# Side-chain swaps in a minibinder against DNA polymerase III subunit epsilon

The target is DNA polymerase III subunit epsilon.

Target sequence: MKLKPICLDNAVILDTETTGLDQSARIVEIAIIDARNGDVLYSSLVNPLCPIPVQAQQIHGIDNHDVLDKPTFDVVWNQIKGLLIDKKVVIYNFDFDYRMIKQSLSDFNYPLDNLKYFVRGECAMLWYAEFYGEPSYDGYRWQKLTNACNQQSIGISDLKAHRALADCEMTRRLLNSCCADLEFSL

Starting binder: QEELSPEEFKAAFEEFINEFQDHISPAGPVPSEEGERLLEEFRERHRASEGLEQLFGILLFDQFRK

Predicted structure:
Amino acid sequence: MKLKPICLDNAVILDTETTGLDQSARIVEIAIIDARNGDVLYSSLVNPLCPIPVQAQQIHGIDNHDVLDKPTFDVVWNQIKGLLIDKKVVIYNFDFDYRMIKQSLSDFNYPLDNLKYFVRGECAMLWYAEFYGEPSYDGYRWQKLTNACNQQSIGISDLKAHRALADCEMTRRLLNSCCADLEFSL
Amino acid sequence: QEELSPEEFKAAFEEFINEFQDHISPAGPVPSEEGERLLEEFRERHRASEGLEQLFGILLFDQFRK
């Protein structure tokens, strides 16, 4: 079965940075770009209303001082949900960022029943795993975003790695390159 | 017992992840129950001091954030 190019029409790319990985983790940065042209549609730091552990700070460089005067996620969500509705939301590891949005909204008694209508689309990580094609147990080995970019020779030296906007652009460059390759191999 | 340097620990972690990713996190960057046990065995094998405990946490966050 041939992998189809990921369709980027009417699509946005979203990425978050967080305090951690578990059920207590909260968003500290979010970015949204146009999936085709890379225009920045939204970019903000977020006050997670909890300390940022040093482990996360060491990776993304966002500390407690950076977020102290930034909007809380309920404010951020109200600013972005209109950018996401009726769009394909493309995320590198979709389930992770979806969960982080859900967890970050849970602090505010926000009704979560309709979240699935705002954040729906495709996982670039799973799509790329099939594109690259390294076998795994019952499918294809998933790849970290930076590894995927390296495997496809995507230049990223101009980006501040591990920040939401930079990771959005890395995902965009990766997908455009891979889709171009599929087009030429027909 | 000699403790690994931070550089040696990072290299050991990267080799471990590369070799065992299919057992640790077969479906994506979320460790399975077996994966969490394997990661804990790795942590115990290398006799984490407070400094290496912090490094282990950093490496976990980097590995499984995306």

Every structure here, and every gain, loss or lack of change, is estimated by computation rather than measured.

## 1. D22->S/P29->I

The mutant D22->S/P29->I scores far below the starting design. Originally, D22 in the binder's first helix hydrogen-bonds to target S136, while the loop residue P29 rests against target N93, M125 and W142. Serine has less reach than aspartate, and isoleucine lacks the ring with which proline restrains a loop. Either could matter, but the mutant cannot be placed reliably on the target, so its contacts offer no answer.

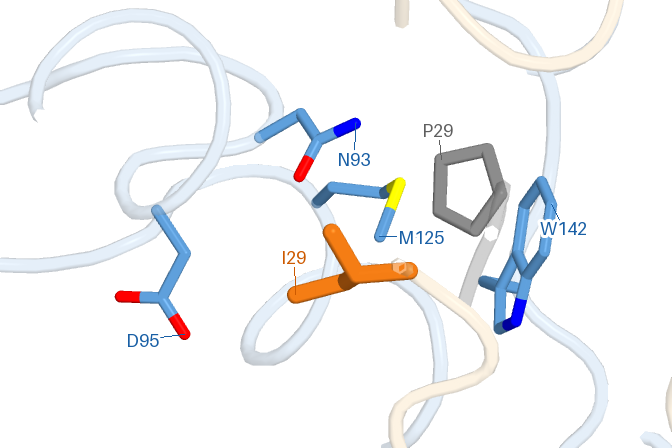
P29->I near target N93, D95, M125 and W142, with the old side chain in gray, the new one in orange and target residues in blue. Here and below, any dashes link polar atoms that lie close in one sampled model; the description keeps to bonds found in a majority of the models.

## 2. G28->T/L60->M

Predicted affinity increases with G28->T/L60->M, which becomes the current lead. In the binder's loop, G28 makes a backbone hydrogen bond to target W142, whereas T28 only grazes target Q23 and R99. Position 60, in the third helix, skims target L21 as either leucine or methionine.

The new contacts appear elsewhere. Binder P26 gains a backbone hydrogen bond to target N93 and settles against M125, as binder P29 leaves those residues and S25 loses its bond to target W142. Binder D22 also forms a salt bridge with target R141. Threonine may favor a different loop arrangement than flexible glycine, though neither swap is tested alone.

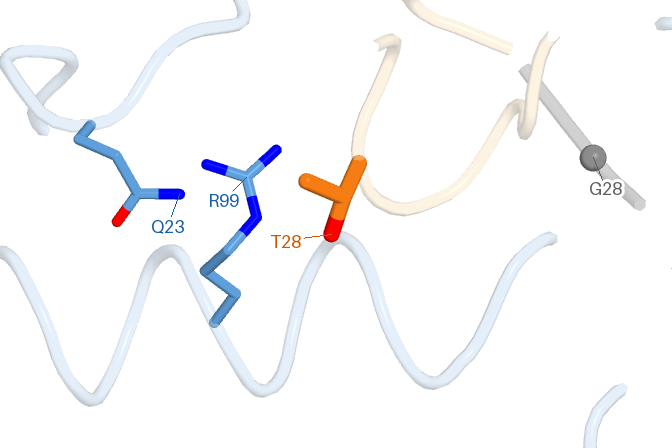
G28->T near target Q23 and R99, with the old binder laid onto the new pose.

## 3. G57->L

G57->L scores about level with the current lead and is not kept. Leucine lets the binder's third helix lean on target Q55, which glycine hardly reaches, and binder K66 picks up packing against target Y92. A hydrocarbon side chain may simply gain little from meeting a polar glutamine.

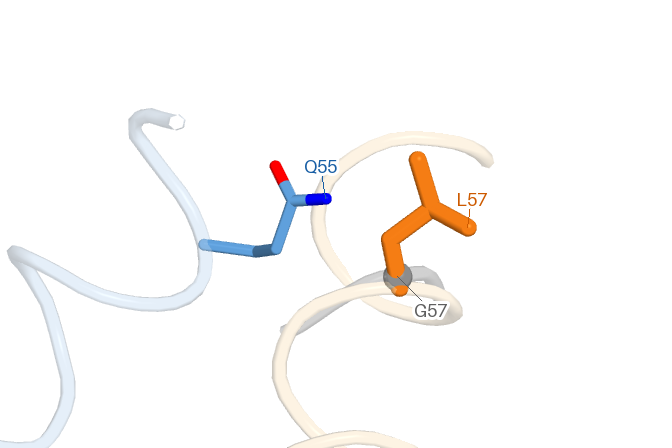
G57->L beside target Q55.

## 4. N18->D

Predicted affinity is essentially unchanged by N18->D, so the current lead stays. This first-helix position keeps its backbone hydrogen bond to target R141, and its side-chain hydrogen bond to that arginine becomes a salt bridge. Pairing charges costs some of their favorable contact with water, which may cancel the benefit.

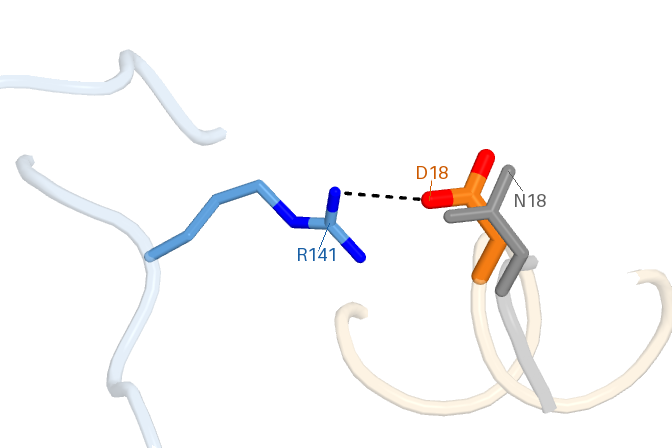
N18->D beside target R141.

## 5. I58->L/Q63->N

I58->L/Q63->N is expected to be a much weaker binder than the current lead. Both swaps lie in the third helix. Leucine meets the same target residues as isoleucine (Q55, Q58 and I59), and position 63 remains only marginally in touch with target W142 and K144. The contacts do not explain this drop, a reminder that conservative swaps can still be costly.

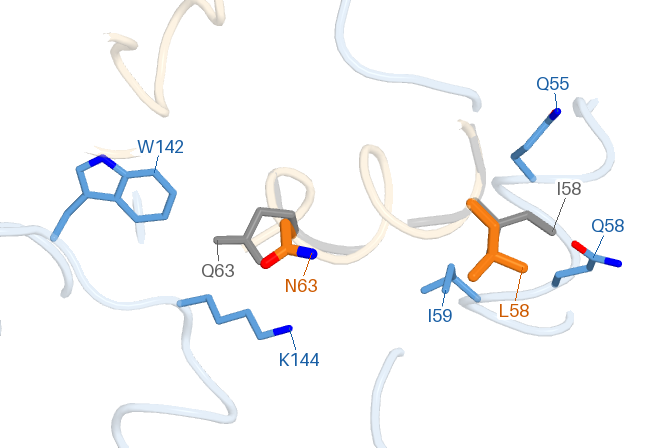
I58->L/Q63->N with target Q55, Q58, I59, W142 and K144.

## 6. A27->H/K66->Y

A27->H/K66->Y is a far poorer predicted binder. In the current lead, the loop residue A27 lies against target D95 and bonds through its backbone to target R99. The binder's terminal K66 forms salt bridges with target D15 and D97, plus hydrogen bonds to the backbones of Y92 and L145. No dependable pose emerges for the mutant. Crowding by either new ring is plausible but unproven.

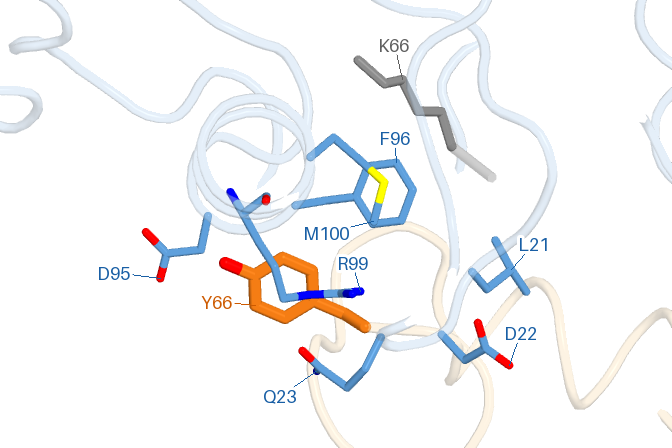
K66->Y with target residues including D95, F96, R99 and M100, the mutant laid onto the earlier design's pose.

## 7. N18->D/Q21->R

The mutant N18->D/Q21->R is predicted to bind more tightly and takes over as the current lead. Binder D18 again pairs with target R141. One turn along the helix, Q21 sits against target R141 and W142 and hydrogen-bonds to the W142 backbone. R21 retains the W142 interactions, adds a hydrogen bond from its own backbone to that residue, and reaches target E134 for a salt bridge. Elsewhere, binder T28 gains a backbone bond to target R99, and binder D22 releases target S136.

Since N18->D alone is neutral, arginine probably drives the gain. It does sit near the like-charged target R141, so the acidic D18 may help accommodate it.

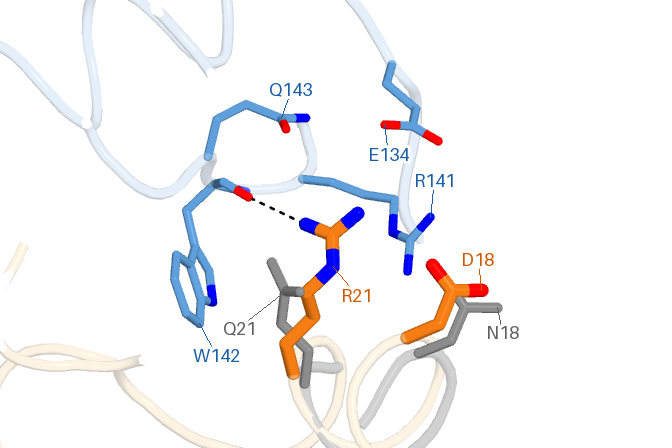
N18->D/Q21->R with target E134, R141, W142 and Q143.

## 8. R21->K/A27->G

With R21->K/A27->G, predicted affinity decreases. Lysine keeps the positive charge and still lies against target W142, but it loses the E134 salt bridge and the hydrogen bond from its own backbone. Binder A27 contacts target D95, F96 and R99, whereas glycine only brushes target L126, Y140 and W142. Its loop neighbors P26, T28 and P29 lose contacts too. Both sites change, so this mutant cannot apportion the blame.

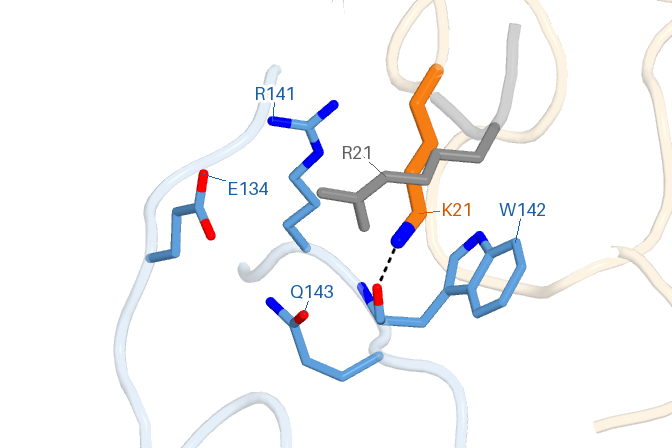
R21->K with target E134, R141, W142 and Q143.

## 9. R21->I/R65->S

R21->I/R65->S scores below the current lead. Isoleucine packs against target R141 and W142, but arginine's hydrogen bonds and salt bridge are gone. In the third helix, serine is too short to replace binder R65, which pairs with target E17 and D167 and rests on I59. New hydrogen bonds from binder D22 to target S136 and binder D62 to target H162 apparently fail to compensate. Either lost arginine could account for the decline.

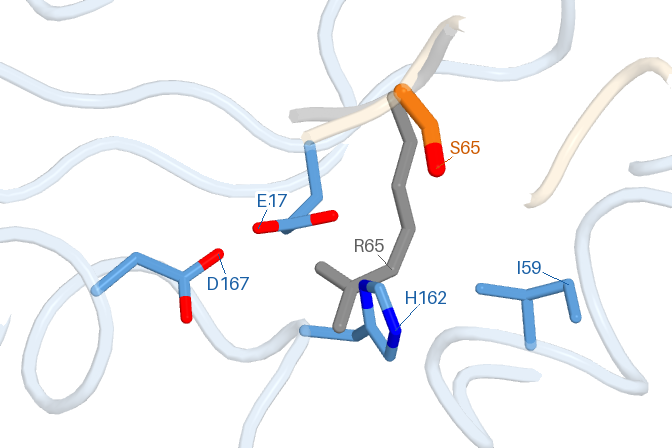
R65->S with target E17, I59, H162 and D167.

## 10. K66->N

K66->N makes little difference to predicted affinity and is not carried forward. Asparagine gives up the salt bridges to target D15 and D97 and the bonds to target Y92 and L145, leaving only glancing contacts. The lysine looks well connected yet seems dispensable, perhaps because a chain end is mobile.

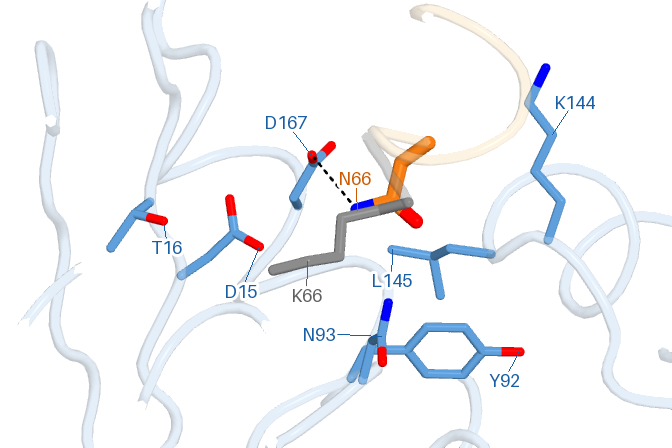
K66->N with target residues including D15, Y92, L145 and D167.

## 11. A27->G

On its own, A27->G is a poorer predicted binder than the current lead. The backbone bond to target R99 survives, but packing against target D95 and F96 disappears with the methyl group. Binder T28 exchanges its backbone bond to R99 for a side-chain one, and binder R21 loses target E134. Alanine probably both fills a small space and steadies the loop. This swap could also explain the decline in mutant 8 without any penalty from lysine.

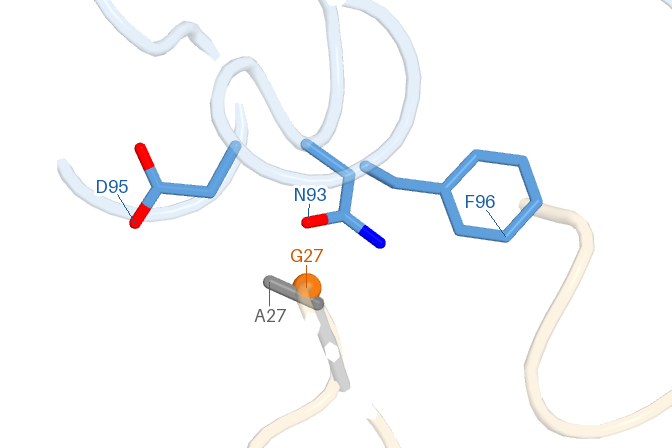
A27->G with target N93, D95 and F96.

## 12. A27->L/G57->F

Predicted affinity falls steeply for A27->L/G57->F, and the complex has no trustworthy pose. Leucine adds bulk where binder A27 meets target D95 and F96, while phenylalanine puts a ring near target Q55. Position 57 tolerates leucine in mutant 3, so suspicion leans toward crowding at position 27, although phenylalanine is not cleared.

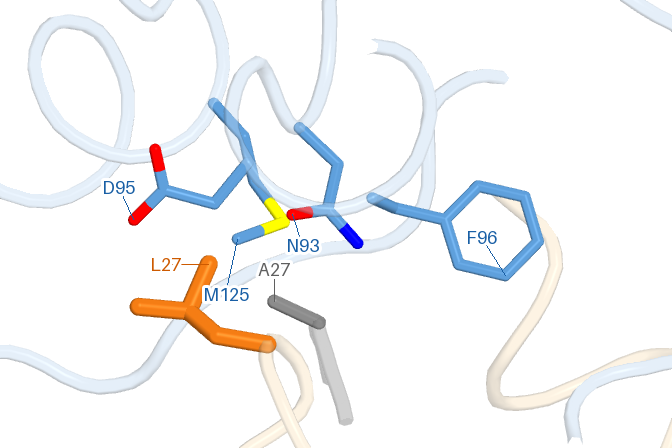
A27->L with target N93, D95, F96 and M125.

## 13. R21->D

R21->D is predicted to bind far more weakly than the current lead. Aspartate turns the like-charge encounter with target R141 into a salt bridge and still touches W142. However, it loses the hydrogen bonds to W142 and the pairing with target E134. Arginine's reach and hydrogen bonding appear to be worth more than matching the nearby positive charge, especially as binder D18 already engages R141.

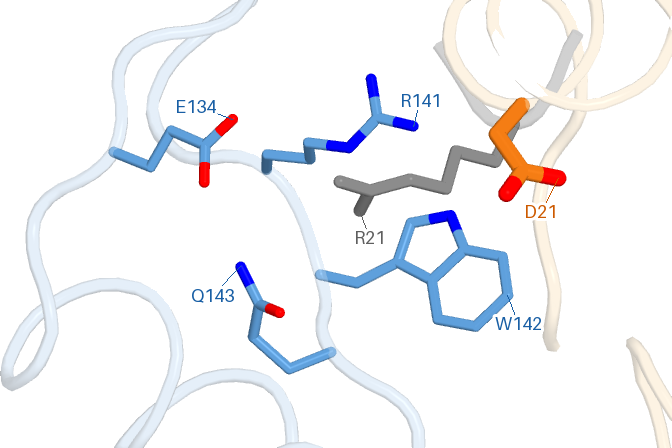
R21->D with target E134, R141, W142 and Q143.

## 14. F64->G

The mutant F64->G scores far below the current lead. Binder F64, in the third helix, packs against target L21 and W142, and glycine leaves only a faint contact with L21. Binder R21 also shifts against target R141, losing E134 and much of its hold on W142. The ring likely supplies hydrophobic contact and supports the neighboring interactions, and glycine may additionally loosen the helix.

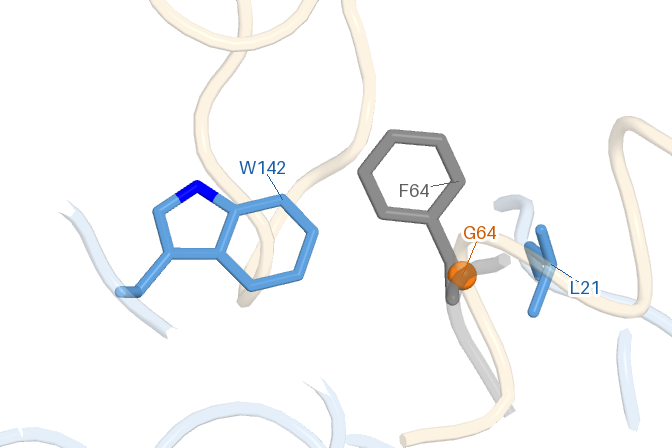
F64->G with target L21 and W142.

## 15. P26->V/K66->M

P26->V/K66->M is expected to be a far weaker binder, with no reliable placement on the target. In the current lead, binder P26 nestles against target M125 and W142 and bonds through its backbone to N93. Methionine removes the charge of binder K66, but so does asparagine, at little cost. Losing the proline's shape and rigidity is therefore the likelier cause, though that swap is not isolated.

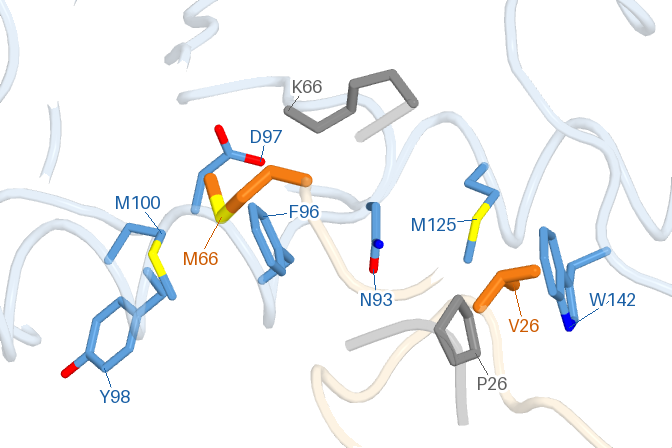
P26->V/K66->M with target residues including N93, D97, M125 and W142, the mutant laid onto the earlier design's pose.

## 16. P29->V

P29->V scores above the current lead and replaces it. Proline at this loop position touches target L21. Valine keeps that contact and adds target F96, so its branched side chain probably fits this hydrophobic patch better. The similar isoleucine in mutant 1 is no direct comparison, since it comes with D22->S and a different loop arrangement.

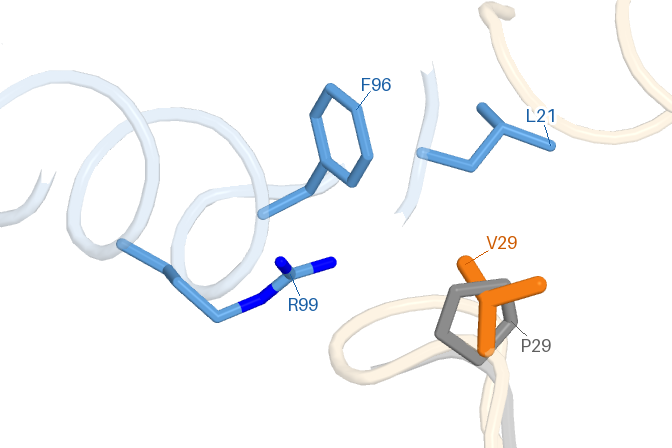
P29->V with target L21, F96 and R99.

## 17. R21->E/D62->E

Predicted affinity decreases with R21->E/D62->E. Like aspartate, glutamate at binder position 21 pairs with target R141, and it forfeits the packing and hydrogen bonds at W142. In the third helix, binder E62 still touches target I59 but lacks the salt bridge and backbone bond that D62 makes with target K144. Binder R65 and K66 also lose some packing. Either swap could be responsible.

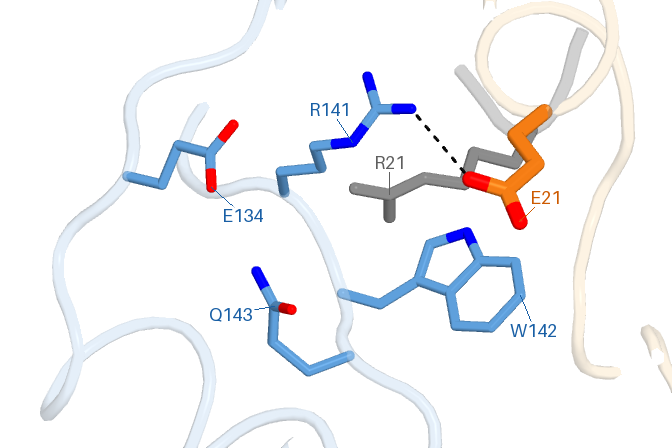
R21->E with target E134, R141, W142 and Q143.

## 18. R21->S/V29->N

R21->S/V29->N is a much poorer predicted binder than the current lead. Serine scarcely reaches target W142, and the polar asparagine keeps target L21 but loses F96. Binder D62 also drops its backbone bond to target K144. Both swaps remove contacts associated with earlier gains, so both may contribute.

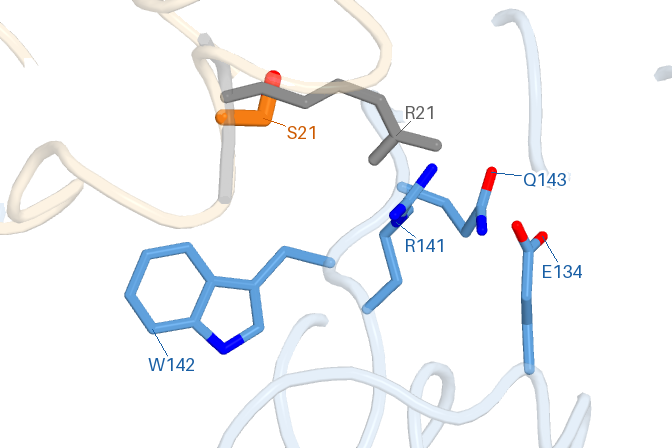
R21->S with target E134, R141, W142 and Q143.

## The resulting design

The best design is mutant 16, which carries N18->D/Q21->R/G28->T/P29->V/L60->M. It scores far above the starting binder, and its interface is predicted with confidence.

Final binder: QEELSPEEFKAAFEEFIDEFRDHISPATVVPSEEGERLLEEFRERHRASEGLEQLFGILMFDQFRK

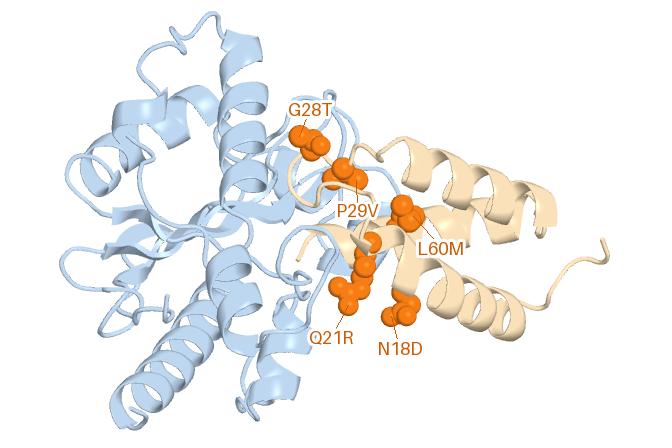
The whole final complex, with the target in pale blue, the binder in pale orange and the side chains that differ from the start as orange spheres.

## What this target wants from a binder

In the binder's first helix, the predictions favor arginine at position 21, packed against target W142 and hydrogen-bonded to it, with D18 and D22 pairing with target R141. The salt bridge to target E134 is absent from the final model, so W142 looks like the steadier partner.

In the loop, they favor proline at 26 against target M125 and W142, alanine at 27 by target D95, and valine at 29 against target L21 and F96. Binder T28 contributes a backbone bond to target R99.

In the third helix, the aromatic F64 against target L21 and W142 has the clearest support. Binder I58 and F61 cover the patch around target I59, although F61 is never varied. Binder D62 pairs with target K144, and binder R65 with target E17 and D167, but both are changed only alongside other swaps. Binder positions 57 and 66 allow some latitude.

The predictions argue against aspartate at 21 and glycine at 27 or 64. Less conclusively, they disfavor other short or acidic residues at 21, bulk at 27, a polar residue at 29 and replacing P26. An added salt bridge alone is no assurance of a better predicted binder.